Our target is a sensor histidine kinase from Bacillota, or possibly just one domain of it. The site we are looking at is a stretch of helix, together with the loop and strand that follow it.

Here is the target: MVDELRHLSKYDSERTKLELANIRLDELLESIIYNYQVQAFEKNIEIHSQIEPVIALVDEKKFSQVLINLLSNAIKYTNVGGVITVMCHSDEQHIYIKVVDNGIGIPEVDLKHIFERFYRVDKSRSKETGGIGVGLTIAKSIVEAHGGLLSVKSEVGIGSEFMIQLKII

And here is our starting design, an 83-residue minibinder: SEMLLPHLEEQIERLRNLPPEEKRAFFDRLVRFLRNMARLAGIDAEDMLDAMARAGPEEQEEALREFLEFLRRVFEERRRRQQ

In silico complex, binder last:
Amino acid sequence: MVDELRHLSKYDSERTKLELANIRLDELLESIIYNYQVQAFEKNIEIHSQIEPVIALVDEKKFSQVLINLLSNAIKYTNVGGVITVMCHSDEQHIYIKVVDNGIGIPEVDLKHIFERFYRVDKSRSKETGGIGVGLTIAKSIVEAHGGLLSVKSEVGIGSEFMIQLKII
Amino acid sequence: SEMLLPHLEEQIERLRNLPPEEKRAFFDRLVRFLRNMARLAGIDAEDMLDAMARAGPEEQEEALREFLEFLRRVFEERRRRQQ
Repeated sequence: MVDELRHLSKYDSERTKLELANIRLDELLESIIYNYQVQAFEKNIEIHSQIEPVIALVDEKKFSQVLINLLSNAIKYTNVGGVITVMCHSDEQHIYIKVVDNGIGIPEVDLKHIFERFYRVDKSRSKETGGIGVGLTIAKSIVEAHGGLLSVKSEVGIGSEFMIQLKII
Repeated sequence: SEMLLPHLEEQIERLRNLPPEEKRAFFDRLVRFLRNMARLAGIDAEDMLDAMARAGPEEQEEALREFLEFLRRVFEERRRRQQ
């Protein structure tokens, strides 16, 4: 009982405590992409970027965790020889960040559940391809705490697109 | 991060040990990787990379080692300025 209450209290506190600052989102993205270049090269994956200069009001530490979770997930599920594209742009109302891969894709039956805690896309495959999706759950929670939307589009055999949409205030 | 230099040394050894028919494709991929890394790191290396991309089979390893030394000097200079 006490431990369960402590977990719930911590979880609720982390969702409501954001240390917002104006962050060069383009620079943050480029830094994270740089840190994953060696890992992608080892898998014969190219990471392309199409990132416009954008300043966003975000908690840098928590938002870095979102971006890391999306990028590491894309590298995990992109086939050897594949391509990942990270995009960032804005219009008058929203900032859009997309992480697009040409990997295995996510079956429609699984799309409903990929943000659920402890969900596994392929329970019968090895851990290197079908691991636990805790990172996506955390990523969605952080984006929603920022008042944004994290969504996915995917087709088996074509790839996946994860999109973050943030309001410009 | 300084992980690029040890990684590049490892890839040069891989290139040396590859069958001749696989060397060109691997070399081209490594040049593209280095171009992306240099751009992300704000290192002005496009002319060197263009020249490297034209290297013939006998020059590929040497070109990569020259680029490795260039990167080593850039990162050492950046480290000194931060101290």

On the target, the helix presents Y34, Q37, V38, F41 and E42, the loop carries N44, and the strand carries E46. The binder meets them mainly with its first two helices. Every structure we discuss is computed, and each verdict on binding comes from assessing those predicted interfaces, not from measurement. Each step mutates the best design so far, which we call the parent sequence.

## Step 1: R14I

We begin in the binder's first helix, where R14 forms a salt bridge with the target's E42. Following R14I, the complex is predicted to be less stable. The variant cannot be placed reliably on the target. Isoleucine has no charge to offer E42, so the lost pairing is the likely cost. We keep the parent sequence.

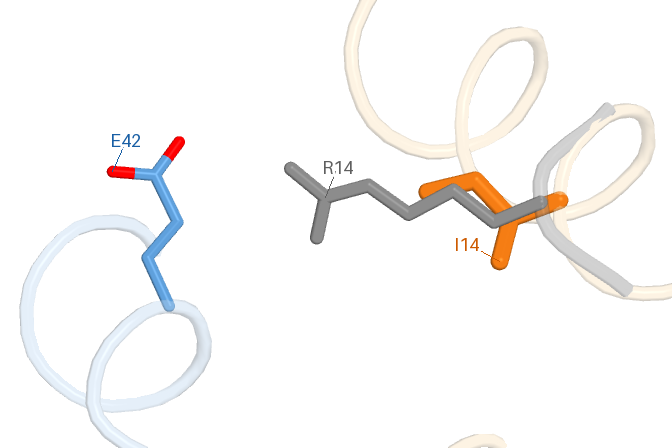
R14I beside the target's E42, with the old side chain in gray, the new one in orange and target residues in blue. Only one of the repeated predictions is pictured each time, with dashes for its possible hydrogen bonds; the text follows the consensus of the predictions, so the two can differ.

## Step 2: Q11M

Nearby, the binder's Q11 rests against the target's F41. The Q11M variant will presumably bind on par with the parent sequence. Methionine also lies against F41, but the binder's H7 loses touch with that ring, so the extra hydrophobicity seems to buy nothing overall. Q11 stays.

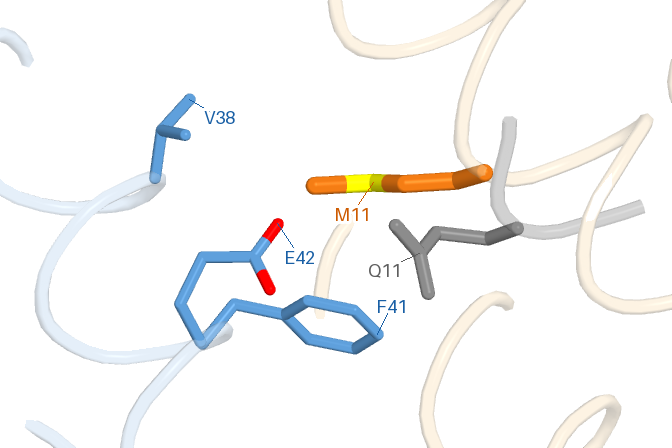
Q11M with the target's V38, F41 and E42.

## Step 3: S1E and R14I

The binder's S1 has a backbone hydrogen bond with the target's Y34, while R14 pairs with E42. We make two changes, S1E and R14I, and the predicted outcome is a steep decline. No dependable binding arrangement emerges. The drop exceeds that of R14I alone, hinting that glutamate adds a penalty near this acidic site. Neither mutation is kept.

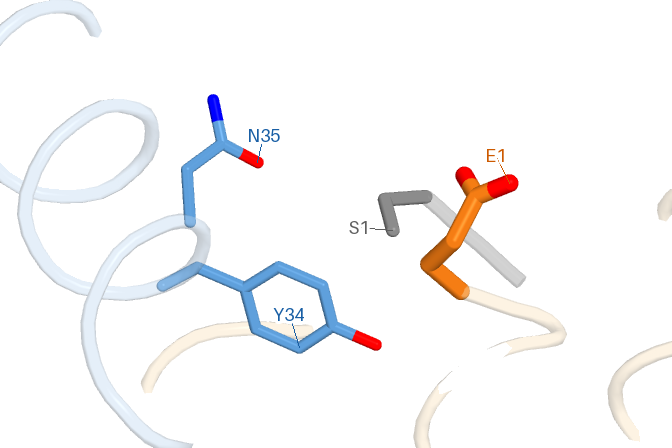
S1E with the target's Y34 and N35.

## Step 4: N36R and A41R

In the binder's second helix, N36 only grazes the target's Q37 and I47, and A41 sits against Y34. Together, N36R and A41R make predicted binding stronger.

R36 now lies along the target's E46 and forms a salt bridge with it, while R41 keeps the contact with Y34 and adds a hydrogen bond. Arginine's length and charged tip plausibly let it reach partners that the shorter residues miss. We cannot divide the credit, and both mutations enter the parent sequence.

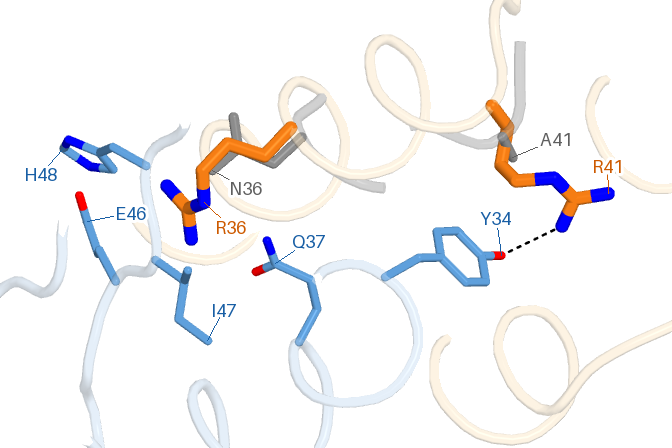
N36R and A41R with the target's Y34, Q37, E46, I47 and H48.

## Step 5: P20E and R41E

The binder's P20 has no lasting target contact, whereas its R41 leans on the target's Y34 and hydrogen-bonds to it. Following P20E and R41E, the modelled complex is far less stable, and its geometry is uncertain. Reversing the charge at 41 may be unwelcome on an acidic surface, though replacing the proline could also affect the binder's fold. We discard both.

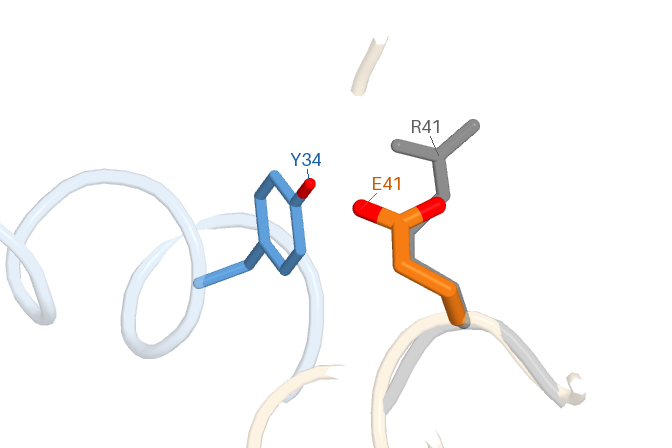
R41E laid onto the earlier design's pose, beside the target's Y34.

## Step 6: R14Y and R29V

R14 supplies the binder's salt bridge to E42. Its R29 lies against the target's F41 and N44, hydrogen-bonding to the backbone of the first and also to the second. The variant with R14Y and R29V will presumably bind much more weakly than the parent sequence.

We have no trustworthy view of the new contacts. Tyrosine cannot form a salt bridge, and valine is short and has no side-chain hydrogen-bond donor, so either could contribute. Both arginines stay.

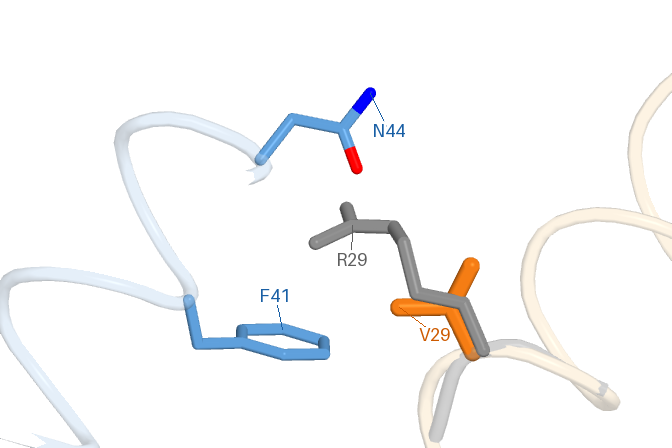
R29V laid onto the earlier design's pose, with the target's F41 and N44.

## Step 7: F26N and R36Q

The binder's F26 presses against the target's F41, and R36 pairs with E46. We introduce F26N and R36Q, and the expected result is a large decline. The binder finds no convincing position. Losing an aromatic contact and a charge pair could explain this, though we cannot separate the two. The parent sequence stands.

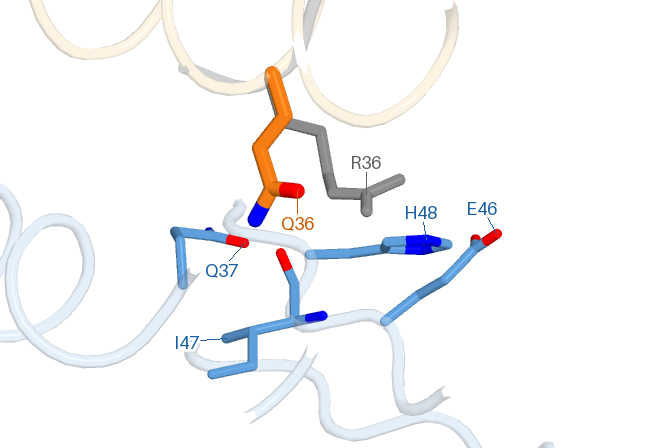
R36Q laid onto the earlier design's pose, with the target's Q37, E46, I47 and H48.

## Step 8: H7F

Back in the first helix, the binder's H7 touches the target's V38 and F41. H7F makes computed binding stronger. Phenylalanine keeps both contacts and also reaches E42. A larger, nonpolar ring probably covers the hydrophobic V38 and F41 better than histidine does. This mutation comes alone, so it earns the credit, and we carry it forward.

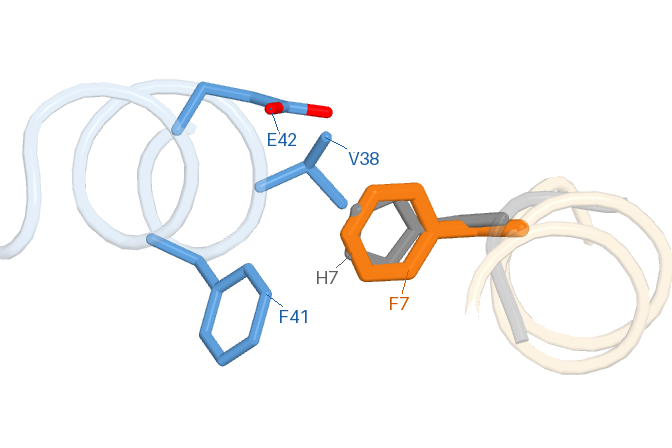
H7F with the target's V38, F41 and E42.

## Step 9: F33R and R41Q

The binder's F33 nestles among the target's Q37, V38 and F41, and its R41 engages Y34. Following F33R and R41Q, the complex is predicted to be much less stable. No clear docking arrangement remains. Putting a charge into the hydrophobic middle of the interface is a plausible cause, but shortening the side chain at 41 may matter too. We keep neither.

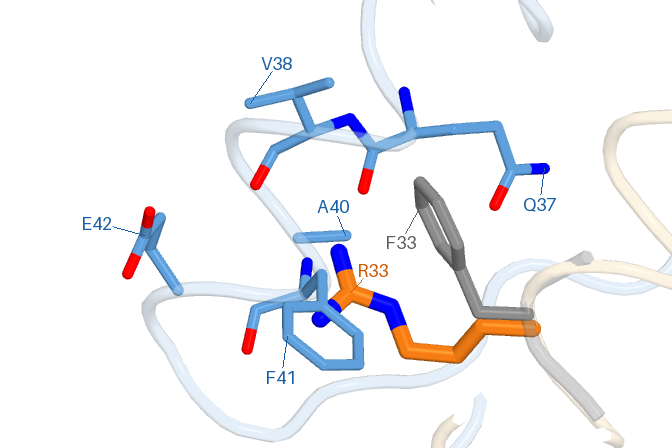
F33R laid onto the earlier design's pose, with the target's Q37, V38, A40, F41 and E42.

## Step 10: Q11E

We return to the binder's Q11, which contacts the target's F41. The Q11E variant will presumably bind far more weakly than the parent sequence. Its placement on the target is unresolved. Glutamate is nearly the same shape as glutamine, so charge is the likely culprit: it would sit by a hydrophobic ring and near the negative E42. Q11 stays.

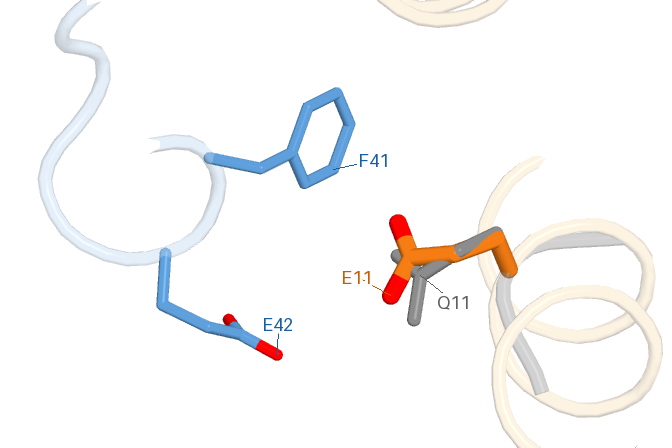
Q11E laid onto the earlier design's pose, with the target's F41 and E42.

## Step 11: M3F and D47E

Neither M3, in the binder's first helix, nor D47, in its third, makes a consistent target contact. We change both, with M3F and D47E, and the predicted outcome is an improvement.

F3 now settles against the target's Y34 and V38, while E47 remains out of contact. The ring extending the hydrophobic interface is the likelier explanation, although neither mutation is tested alone. Both join the parent sequence.

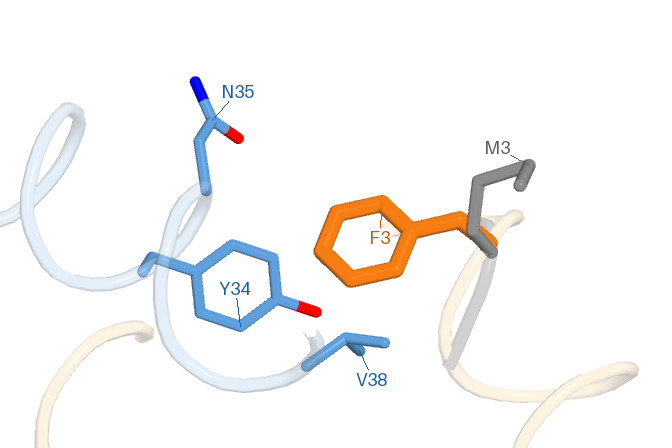
M3F with the target's Y34, N35 and V38.

## Step 12: F7Y and E21G

The binder's F7 touches the target's V38, F41 and E42, while E21 has no regular partner there. F7Y and E21G leave predicted binding about the same.

Y7 keeps those contacts and hydrogen-bonds to E42, G21 stays clear of the target, and the binder's R36 gains a hydrogen bond to Q37. Extra hydrogen bonds need not pay, perhaps because polar groups give up water to form them. The parent sequence is unchanged.

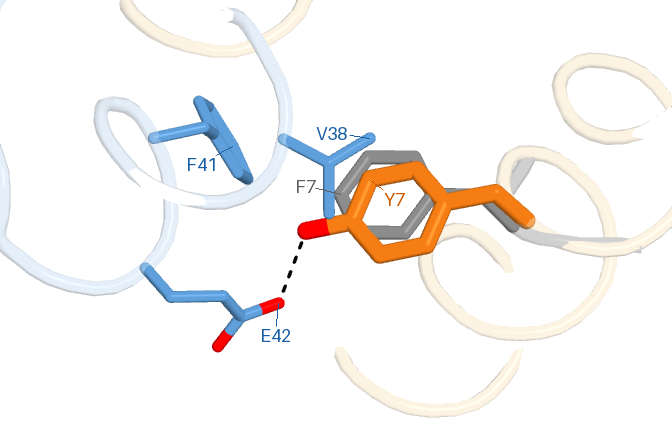
F7Y with the target's V38, F41 and E42.

## Step 13: Q11M

The binder's Q11 still rests on the target's F41, now with F7 as a neighbor. Following Q11M, the modelled complex is less stable. Methionine still touches F41, so the contacts do not explain the drop. A mutation that looks neutral in step 2 can evidently fare differently in another background. We keep Q11.

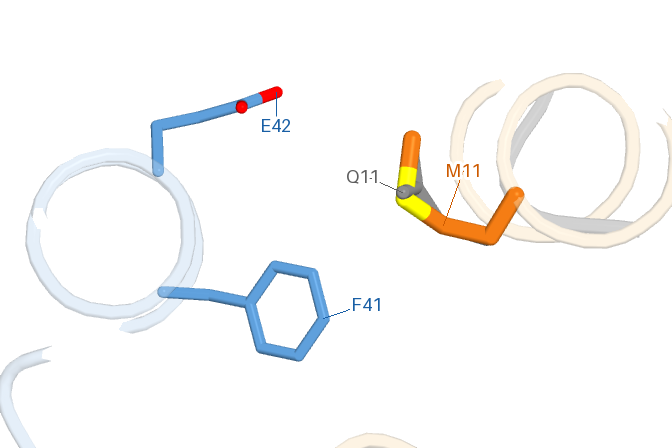
Q11M with the target's F41 and E42.

## Step 14: S1N and R29N

The binder's S1 has its backbone hydrogen bond with Y34, and R29 grips the target's F41 and N44. The variant with S1N and R29N will presumably bind far more weakly than the parent sequence. Its binding mode is in doubt. Asparagine can hydrogen-bond but may be too short to replace R29, though S1N could share the blame. Both are dropped.

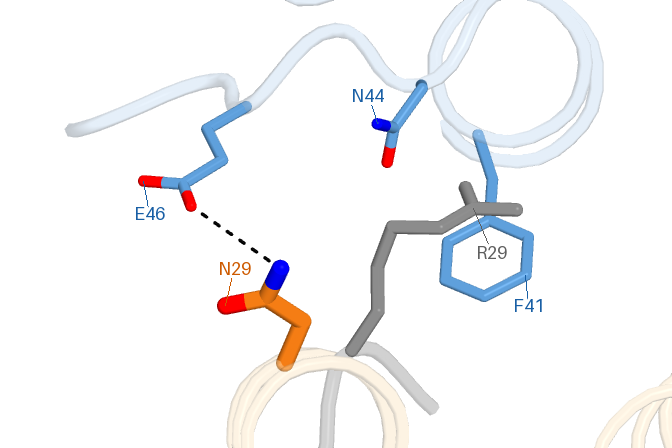
R29N with the target's F41, N44 and E46.

## Step 15: L4K and F7Y

The binder's L4 just brushes the target's Y34, and F7 covers V38, F41 and E42. We make the mutations L4K and F7Y, and the predicted outcome is a decline.

K4 touches V38, Y7 again hydrogen-bonds to E42, and the binder's E2 gains a backbone hydrogen bond with Y34. But F3 loses both Y34 and V38, and the binder's R41 loses its hydrogen bond to Y34. Since step 12 tolerates F7Y, we might suspect lysine of displacing F3, but that is unproven. Neither is kept.

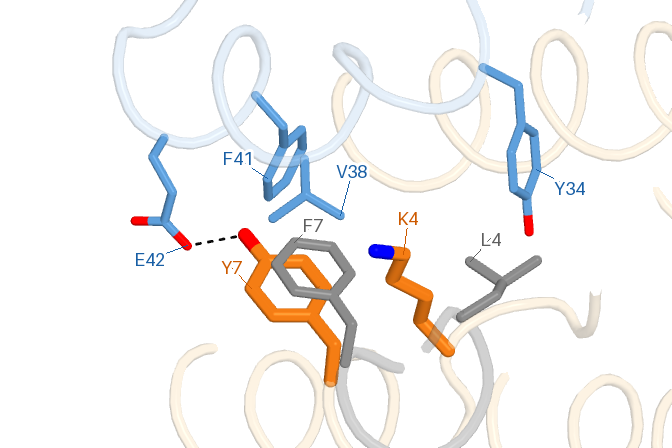
F7Y and L4K with the target's Y34, V38, F41 and E42.

## What this target wants

Our best design comes from step 11 and carries M3F, H7F, N36R, A41R and D47E. Its interface is modelled with confidence, and it is predicted to bind far better than the start.

Here is its sequence: SEFLLPFLEEQIERLRNLPPEEKRAFFDRLVRFLRRMARLRGIDAEEMLDAMARAGPEEQEEALREFLEFLRRVFEERRRRQQ

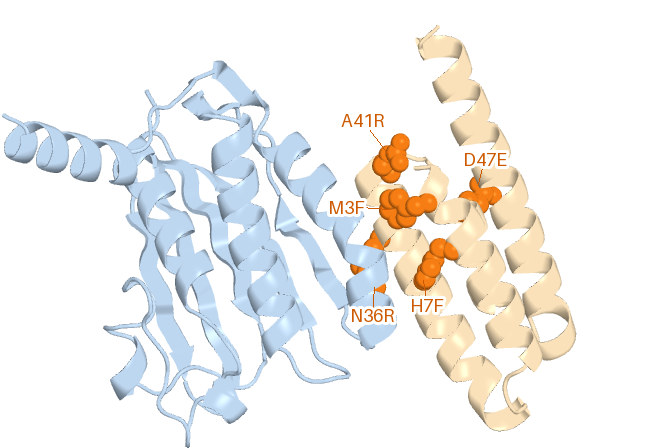
The whole final complex, with the target in pale blue, the binder in pale orange and side chains that differ from the start as orange spheres.

The predictions favor a hydrophobic center over the target's Y34, V38 and F41. The binder supplies it with aromatic rings at 3, 7, 26 and 33, with the clearest evidence for F7. Its L30, M37 and L40 also contact the target's helix, but are never varied.

Around that center, the predictions favor long, positive side chains. The binder's R14 pairs with the target's E42, R32 and R36 pair with E46, R29 holds the F41 backbone and N44, and R41 engages Y34. At binder position 11, neutral glutamine does at least as well as anything tried.

The predictions argue against negative charge near F41 and E42, and against removing R14. More tentatively, since these mutations come in pairs, they discourage replacing R29, R36 or R41, putting polar residues in place of F26 or F33, and trading F3's contacts for extra hydrogen bonds.